Interviewer: The target is the DNA polymerase III chi subunit from Aliidiomarina, possibly just one domain of it.

Target sequence: MATATFYLLDDIGDAQLLPFICQQVSHFFRQGQRVLVMAEDQAQAEALDELLWQLPVDAFVPHHLSGEGGQGSPVEISWPQQANAAMRQVVINLATQAPSVAARAQRVVDVVPVETTQRAAARERFKQYRQFGLQPHTAHAELTRN

Starting antibody Fv, numbered sequentially along each chain: VH: EVQLVQSGAEVKKPGASVKVSCKASGYTSNLPFSYWVRQAPGQGLEWIGEIYLPNMRINFNEKFKSRATLTVDTSTSTAYLELSSLRSEDTAVYYCARGNFMDYWGQGTLVTVSS VL: DIQMTQSPSSLSASVGDRVTITCKASQNVLGLLAWFQQKPGKAPKGLIRSASVRFSGVPSRFSGSGSGTDFTLTISSLQPEDFATYYCQQSSSVPLTFGQGTKVEIK

Backbone model:
């Protein structure tokens, strides 16, 4: 069954979003999964691209931004205005609207931010993933740091 | 330990305004919301509004939006609720709270509105 | 607005009983559900946040469960100090809303 997990950021705070996403990317990479990360915009995609070279500590996750060479790498980072995002087994979403590529993913990772207005957007994505035929549910976000 | 101490009880006439203060002490840097909630005598809890302190975004219950003002003085760690155009149905205990899920509460401030 | 409906409105139970209070939301709240205890003349006190996480210092006899729209607070062995009114509260959308309350009385 295809699932969507909404991680509640209440325990780690919104400032820890990108470190948490790096942890999720590394987790799926180590399971041999191909990952698409849909950032909110190009600036966030570039920030995540840079951060993923640093976190998690002792992890080395091959990745690229959409539009660069490297379509063979296990992780692609894209954003909604970039037309060429490939479909992948795992979609990690940071964008306000549910990405259409999530409809064919086996696993979707999304978040529920602390900030109340952004929670409303997460509720709309939750409904849309159900309409895509995914089984959305919530979990607590945790950072495992060494 | 975090403590929230509110200003004292108020008696007001209809049409007046009231300003309730809530002073926080202790370590509050990881408590991102400042909330206001009220409870009329014998009734349940009613959320008035909140400030998300990292960016000062304010959300109100629409019922109060035209009459309520929420502010925070960061230098004194004090939050304020001002409610104008008071009516008798505004008689209630007003509480402040802090945190993601109202982790800490003030002792409450009784506001009585009577003619 | 998301309406929160608690059941029962009141109950009487003996010390040592297992007590269950339910809370139903009119829409999915994404697990952003809290439980509060309020004793007469006192401010509310947080018991459970995020559906199932106890606040610091809350006894382990209090537990929360549920997801989506249906949530439960359980007191596994009722104590004399648990005489109070209990409220659920959602924080997934504005306005934040509380259930109408459940008064727990000790026989």
């Amino acid at each position: 069954m295809a699932t969507a997990t909404f991680y509640l950021l209440d325990d780690i705070g919104d400032a820890q979003l990108l470190p948490f996403i790096c942890q999720q990317v590394s987790h799926f990479f180590r399971q041999g999964q191909r990952v698409l990360v849909m950032a909110e915009d190009q600036a966030q995609a570039e920030a995540l691209d840079e951060l993923l070279w640093q976190l998690p500590v002792d992890a080395f996750v091959p990745h690229h931004l959409s539009g660069e060479g490297g379509q063979g790498s296990p992780v692609e980072i894209s954003w909604p205005q970039q037309a060429n995002a490939a479909m992948r087994q795992v979609v990690i979403n940071l964008a306000t609207q549910a990405p259409s590529v999530a409809a064919r993913a086996q696993r979707v990772v999304d978040v529920v931010p602390v900030e109340t207005t952004q929670r409303a957007a997460a509720r709309e994505r939750f409904k849309q993933y159900r309409q895509f035929g995914l089984q959305p549910h919530t979990a607590h976000a945790e950072l495992t740091r060494n | 330990e975090v403590q929230l101490v509110q200003s004292g009880a108020e008696v007001k006439k209809p049409g007046a305004s009231v300003k309730v203060s809530c002073k926080a002490s202790g370590y509050t840097s990881n408590l991102p919301f400042s909330y206001w909630v009220r409870q009329a005598p014998g009734q349940g809890l009613e959320w008035i509004g909140e400030i998300y302190l990292p960016n000062m975004r304010i959300n109100f219950n629409e019922k109060f939006k035209s009459r309520a003002t929420l502010t925070v003085d960061t230098s004194t760690s004090t939050a304020y609720l001002e409610l104008s155009s008071l009516r008798s149905e505004d008689t209630a205990v007003y509480y402040c709270a802090r945190g993601n899920f109202m982790d800490y509460w003030g002792q409450g401030t009784l506001v009585t509105v009577s003619s | 607005d998301i309406q929160m409906t608690q059941s029962p409105s009141s109950l009487s139970a003996s010390v040592g009983d297992r007590v269950t209070i339910t809370c139903k939301a009119s829409q999915n709240v994404l697990g952003l559900l809290a439980w509060f205890q309020q004793k007469p003349g006192k401010a509310p006190k947080g018991l459970i946040r995020s559906a199932s996480v106890r606040f610091s210092g809350v006894p382990s006899r209090f537990s929360g469960s549920g997801s989506g729209t249906d949530f439960t607070l359980t007191i596994s062995s009722l104590q004399p100090e648990d005489f109070a009114t209990y409220y659920c509260q959602q924080s997934s959308s504005v306005p934040l809303t509380f259930g109408q309350g459940t008064k727990v009385e000790i026989k």

All structures and binding effects discussed here are computed predictions, not laboratory measurements.

In the first trial, do heavy-chain F101N and light-chain S50Q help or hurt?

Designer: They are predicted to help. In CDR-H3, heavy-chain Phe101 rests against the target's Asp10, which Asn only grazes. In CDR-L2, light-chain Ser50 hydrogen-bonds to that aspartate, while the longer Gln lies against the target's Leu8, Asp10 and His140. Greater reach and a more polar neighbor for an acidic loop may both contribute. This becomes the parent sequence.

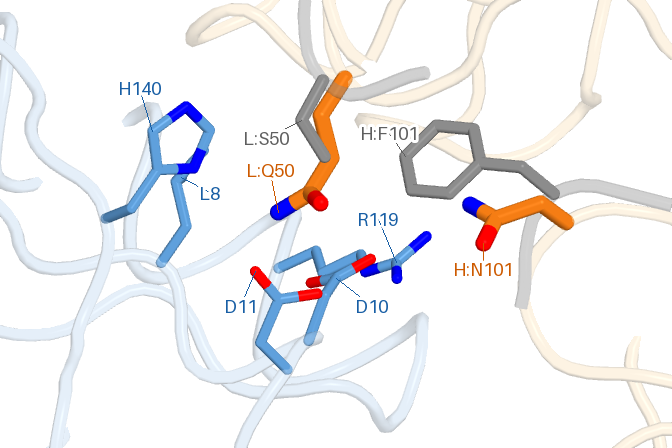
Light-chain S50Q and heavy-chain F101N near the target's Leu8, Asp10, Asp11 and His140, with old side chains gray, new ones orange and target residues blue. These views use one predicted model apiece and draw its polar contacts as dashes; some don't hold up in repeat predictions, and the text doesn't count them.

Interviewer: How would heavy-chain N100P with light-chain L30M and L32I change the interaction?

Designer: They would greatly weaken the predicted binding. Heavy-chain Asn100 hydrogen-bonds to the target's Asp10 and Arg119, and proline, lacking a donor, loses those bonds. In CDR-L1, Met30 keeps leucine's contacts, while Ile32 still meets the target's Arg119 and adds Leu8. Proline is the likeliest cause, though it isn't tested alone.

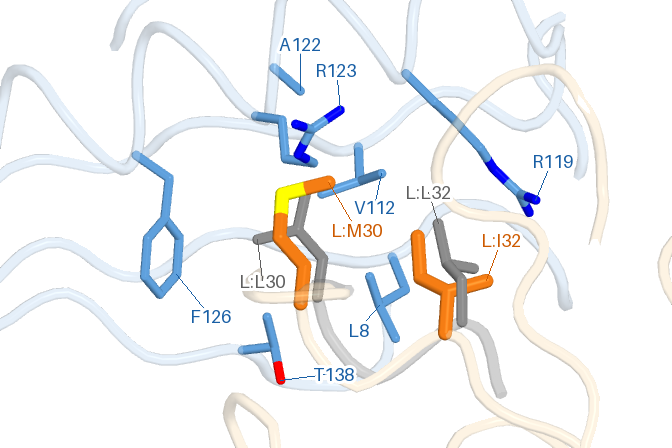
Light-chain L30M and L32I near the target's Leu8, Val112, Arg119, Arg123 and Phe126.

Interviewer: Do light-chain L30F and S93L weaken or strengthen the grip?

Designer: They weaken it in the model. Light-chain Leu30 nestles among the target's Val112, Ala122, Arg123 and Phe126. Phe keeps only Arg123 and Phe126, suggesting that a flat ring fits less deeply. In CDR-L3, Leu93 replaces serine's hydrogen bond to the target's Arg123 with simple packing.

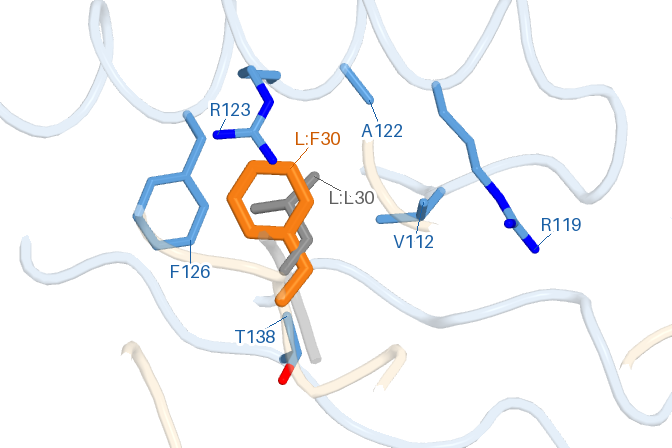
Light-chain L30F beside the target's Val112, Ala122, Arg123 and Phe126.

Interviewer: Do heavy-chain E50N and light-chain S52Y help or hurt?

Designer: The prediction is that they hurt. Heavy-chain Glu50, in CDR-H2, hydrogen-bonds to the target's Thr116, and the shorter Asn seems unable to reach well enough. Light-chain Tyr52 offers no visible compensation, only brushing the target's His140 as serine does.

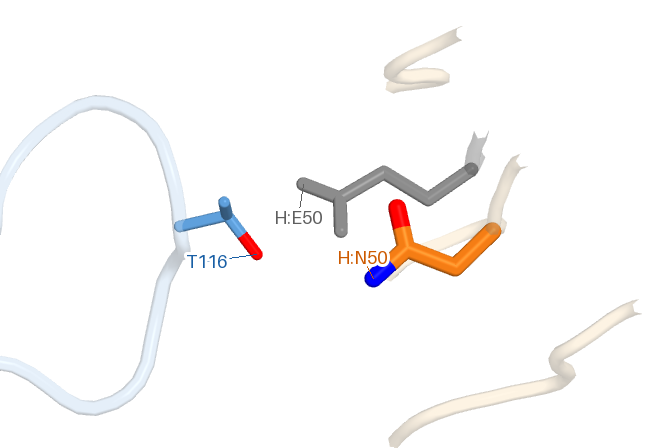
Heavy-chain E50N beside the target's Thr116.

Interviewer: What would heavy-chain P32E and F33Y do to the interaction?

Designer: They are expected to strengthen it. In CDR-H1, Pro32 scarcely meets the target's Val114, whereas Glu rests on its Gly13. Tyr33 keeps phenylalanine's packing on the target's Val114, adds Glu115, and hydrogen-bonds to Thr116 at both backbone and side chain. Adding a hydroxyl while keeping the ring plausibly suits this partly polar surface.

Heavy-chain Asn55 and Asn59 also gain hydrogen bonds, to the target's Glu115 and Thr116 respectively, although light-chain Gln50 and Ser91 lose some contacts. Both replacements join the parent sequence.

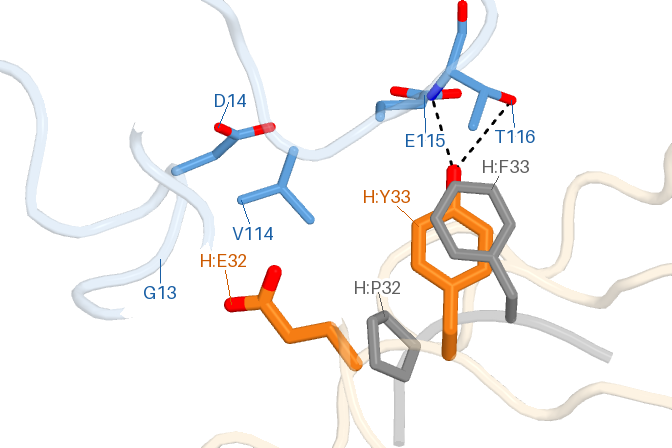
Heavy-chain F33Y and P32E near the target's Gly13, Val114, Glu115 and Thr116.

Interviewer: Is the grip weaker or stronger with heavy-chain N30T and light-chain V53W and L96F?

Designer: Stronger, by prediction. Light-chain Val53 hardly reaches the target's His140, but Trp lies against it. Light-chain Phe96, in CDR-L3, meets the target's Thr116, where leucine has no stable contact. The larger rings probably fill gaps. Heavy-chain position 30 has no lasting contact either way. Nearby, heavy-chain Glu50 gains packing on the target's Thr116, while Arg57 loses packing on Thr117. All three replacements enter the parent sequence.

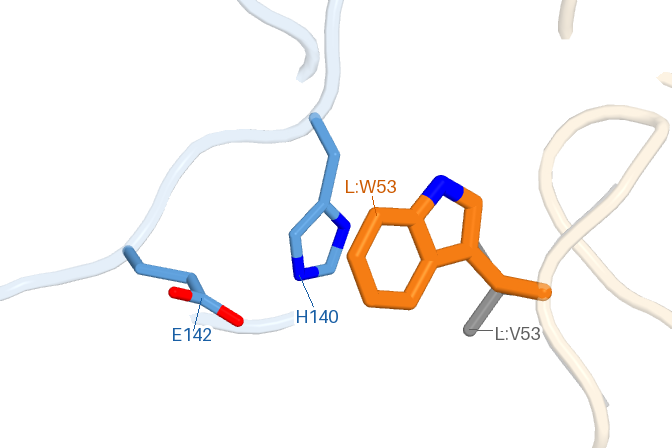
Light-chain V53W near the target's His140 and Glu142.

Interviewer: Do heavy-chain N100Y and light-chain L30M and R49S help or hurt?

Designer: They hurt the prediction badly, leaving no reliable binding pose, so I can only reason from the parent sequence. There, heavy-chain Asn100 hydrogen-bonds to the backbone of the target's Asp10, light-chain Leu30 sits in its hydrophobic patch, and light-chain framework Arg49 forms a salt bridge with the target's Asp11. Tyr may crowd that loop, and Ser cannot supply the charge.

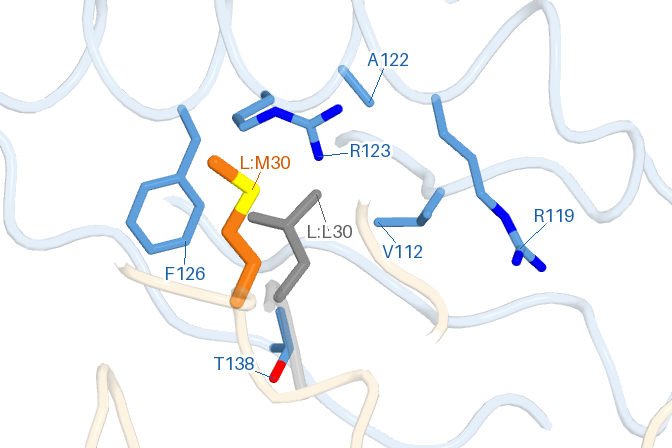
Light-chain L30M, laid onto the parent's pose, near the target's Val112, Arg123 and Phe126.

Interviewer: How would heavy-chain N101Y with light-chain S91E and S92T affect the interaction?

Designer: They would weaken it sharply in the model, which finds no convincing pose. In the parent sequence, heavy-chain Asn101 hydrogen-bonds to the target's Asp11, and the backbones of light-chain Ser91 and Ser92 bond to its Arg119 and Arg123. Bulkier side chains might disturb that close approach, and Glu could be repelled by the target's aspartates.

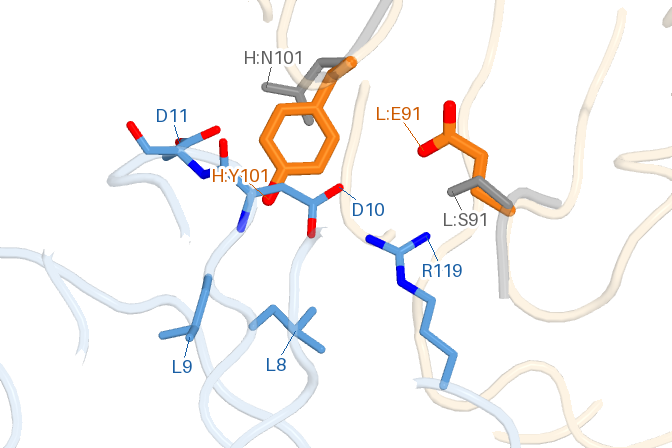
Heavy-chain N101Y and light-chain S91E, laid onto the parent's pose, near the target's Asp10, Asp11 and Arg119.

Interviewer: Do heavy-chain N55K and light-chain W53H loosen or tighten the grip?

Designer: Neither; the predicted grip is essentially unchanged. Heavy-chain Lys55 exchanges asparagine's hydrogen bond to the target's Glu115 for a salt bridge and packing. Light-chain His53 lies against the target's His140, as Trp does. Each may simply fill the same role as its predecessor. The parent sequence stays as it is.

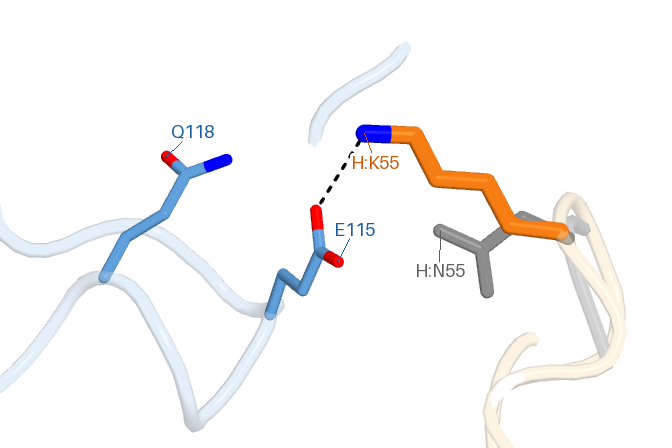
Heavy-chain N55K near the target's Glu115 and Gln118.

Interviewer: Do heavy-chain L31S and light-chain S93K help or hurt?

Designer: They are predicted to hurt severely, with no dependable pose. The contacts don't explain it: heavy-chain Leu31 has no stable target contact, and light-chain Ser93 only skims the target's Arg123. Lys might repel that arginine, but this is a guess.

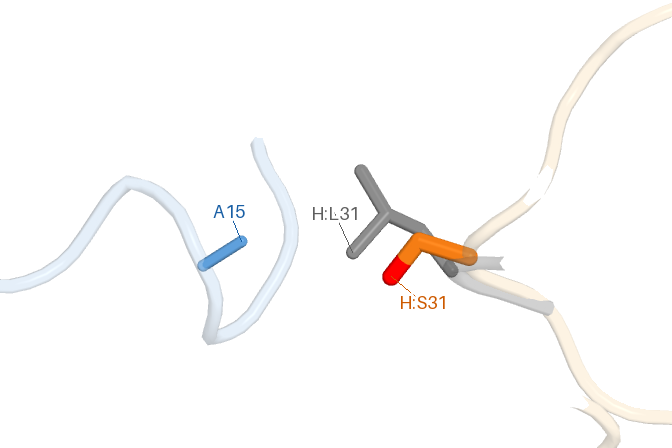
Heavy-chain L31S, laid onto the parent's pose, near the target's Ala15.

Interviewer: How would the interaction respond to heavy-chain N59T with light-chain Q27W and R49H?

Designer: It is expected to weaken greatly, and the pose becomes uncertain. In the parent sequence, heavy-chain Asn59 hydrogen-bonds to the target's Thr116, and light-chain Gln27 grazes its Arg123. Thr may fall short and Trp may crowd the helix. Shorter and mostly neutral, His is also a poor substitute for light-chain Arg49 opposite the target's Asp11. That salt bridge again looks important, though it is never removed alone.

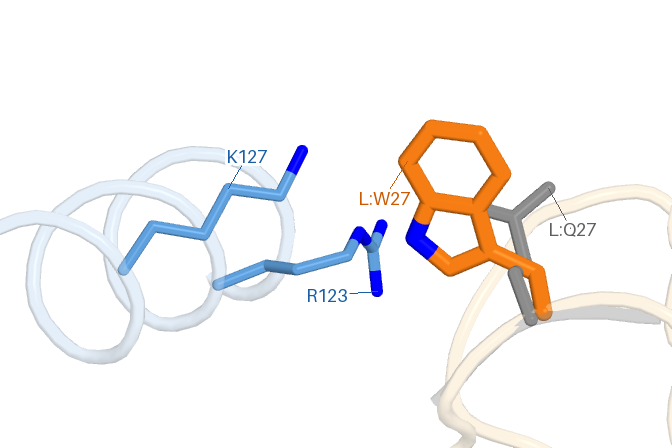
Light-chain Q27W, laid onto the parent's pose, near the target's Arg123 and Lys127.

Interviewer: Do light-chain Q50S and W53V, both returns to the starting residues, weaken or strengthen the grip?

Designer: They weaken the computed grip. Gln50 lies against the target's Leu8 and hydrogen-bonds to its His140, whereas Ser bonds to Asp10 instead. Val53 still contacts His140. Light-chain Arg49 gains a salt bridge to the target's Asp10, but heavy-chain Asn100 and Asn101 lose their hydrogen bonds to Asp10 and Asp11. The cost may therefore lie partly in CDR-H3, away from the replacements.

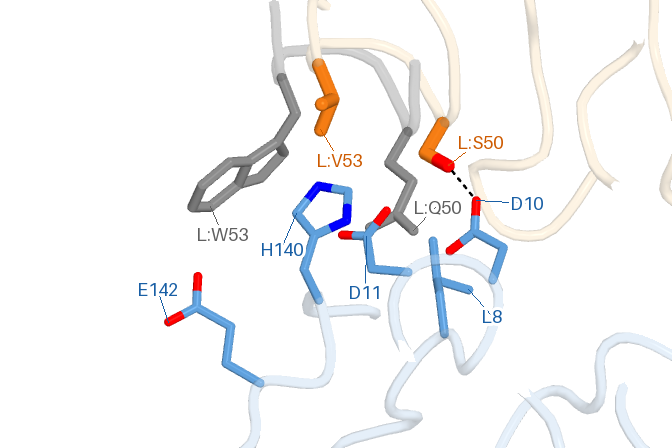
Light-chain Q50S and W53V near the target's Leu8, Asp10, Asp11 and His140.

Interviewer: Do heavy-chain R57M and light-chain L30Y help or hurt?

Designer: They hurt greatly in the prediction, and no trustworthy pose emerges. Heavy-chain Arg57 forms a salt bridge with the target's Glu115 and a hydrogen bond with its Thr117, and Met lacks the chemistry for either. Tyr may also fit poorly where light-chain Leu30 meets the target's Val112, Arg123 and Phe126, as Phe appears to.

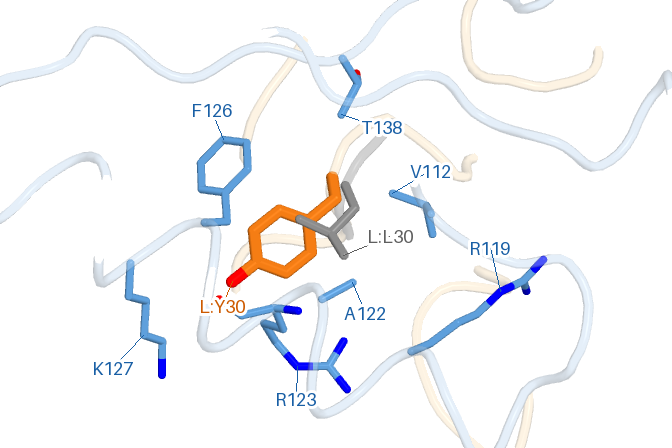
Light-chain L30Y, laid onto the parent's pose, near the target's Val112, Arg123 and Phe126.

Interviewer: How would light-chain G31S, L32F and S92A change the interaction?

Designer: They would weaken predicted binding substantially, despite new contacts. Ser31 hydrogen-bonds to the target's Thr138, which glycine only brushes, and Phe32 adds the target's Val112 to leucine's Leu8 and Arg119. Ala92 rests on the target's Arg123 but loses the backbone hydrogen bond.

Elsewhere, light-chain Gln27 and Ser91 gain hydrogen bonds, Gln50 switches its bond from the target's His140 to Asp10, and heavy-chain Asn101 lets go of the target's Asp11. Extra bulk in CDR-L1 may shift the fit.

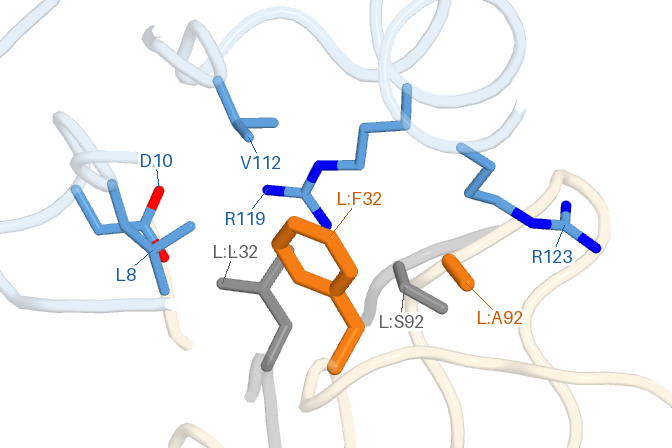
Light-chain L32F and S92A near the target's Leu8, Val112, Arg119 and Arg123.

Interviewer: Is the grip weaker or stronger with heavy-chain L31R and N59Q?

Designer: Neither; it is modelled as about the same. Arg31 just grazes the target's Ala15, where leucine has no lasting contact. Gln59 trades asparagine's hydrogen bond to the target's Thr116 for packing on Thr117, so that bond seems dispensable here. The replacements aren't kept.

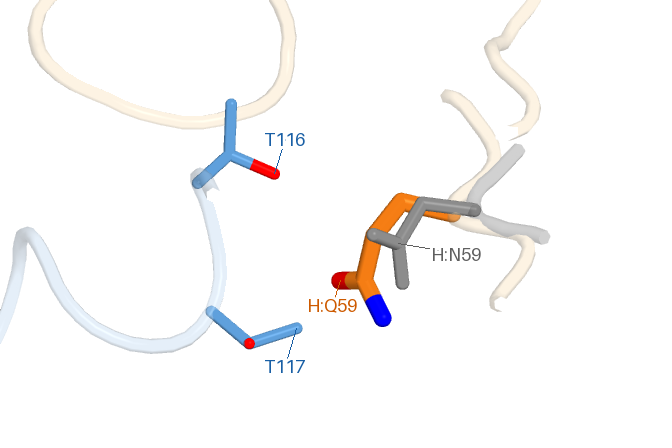
Heavy-chain N59Q beside the target's Thr116 and Thr117.

Interviewer: Which design comes out best overall?

Designer: The parent sequence from the sixth trial, carrying heavy-chain N30T, P32E, F33Y and F101N and light-chain S50Q, V53W and L96F. It is predicted to bind far better than the starting design, with a confidently modelled interface.

Its sequence is: VH: EVQLVQSGAEVKKPGASVKVSCKASGYTSTLEYSYWVRQAPGQGLEWIGEIYLPNMRINFNEKFKSRATLTVDTSTSTAYLELSSLRSEDTAVYYCARGNNMDYWGQGTLVTVSS VL: DIQMTQSPSSLSASVGDRVTITCKASQNVLGLLAWFQQKPGKAPKGLIRQASWRFSGVPSRFSGSGSGTDFTLTISSLQPEDFATYYCQQSSSVPFTFGQGTKVEIK

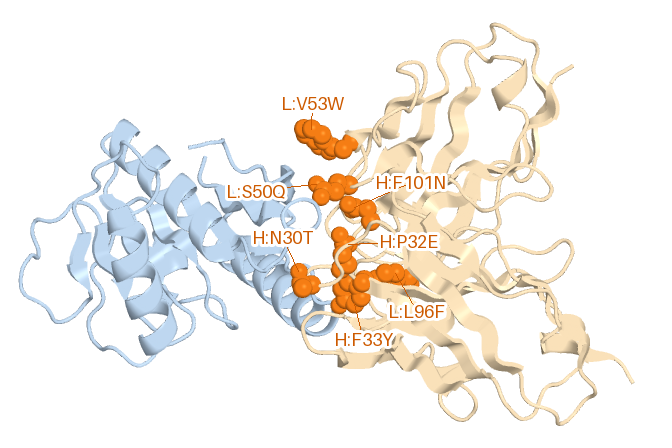
The whole final complex, with the target pale blue, the binder pale orange and side chains that differ from the start as orange spheres.

Interviewer: What does this target want from a binder?

Designer: Since the replacements come in groups, individual preferences are inferences. Around the target's Val114 to Thr117, the predictions favor rings combined with polar partners: heavy-chain Tyr33, Tyr52, Glu50 and Arg57, plus light-chain Phe96. Heavy-chain position 55 appears to accept Asn or Lys, and position 59 Asn or Gln.

At the target's acidic Asp10 and Asp11, they favor small amides at heavy-chain 100 and 101 and the positive charge of light-chain Arg49. The target's Leu8 and His140 suit light-chain Gln50, with Trp or His at 53. Along the helix bearing the target's Arg119, Arg123 and Phe126, they favor leucines at light-chain 30 and 32 and serines at 91 to 93.

They disfavor aromatic rings at light-chain 30 and 32, Pro or Tyr at heavy-chain 100, bulkier residues at light-chain 91 to 93, shortening heavy-chain Glu50, and removing the arginines that pair with the target's Asp11 and Glu115.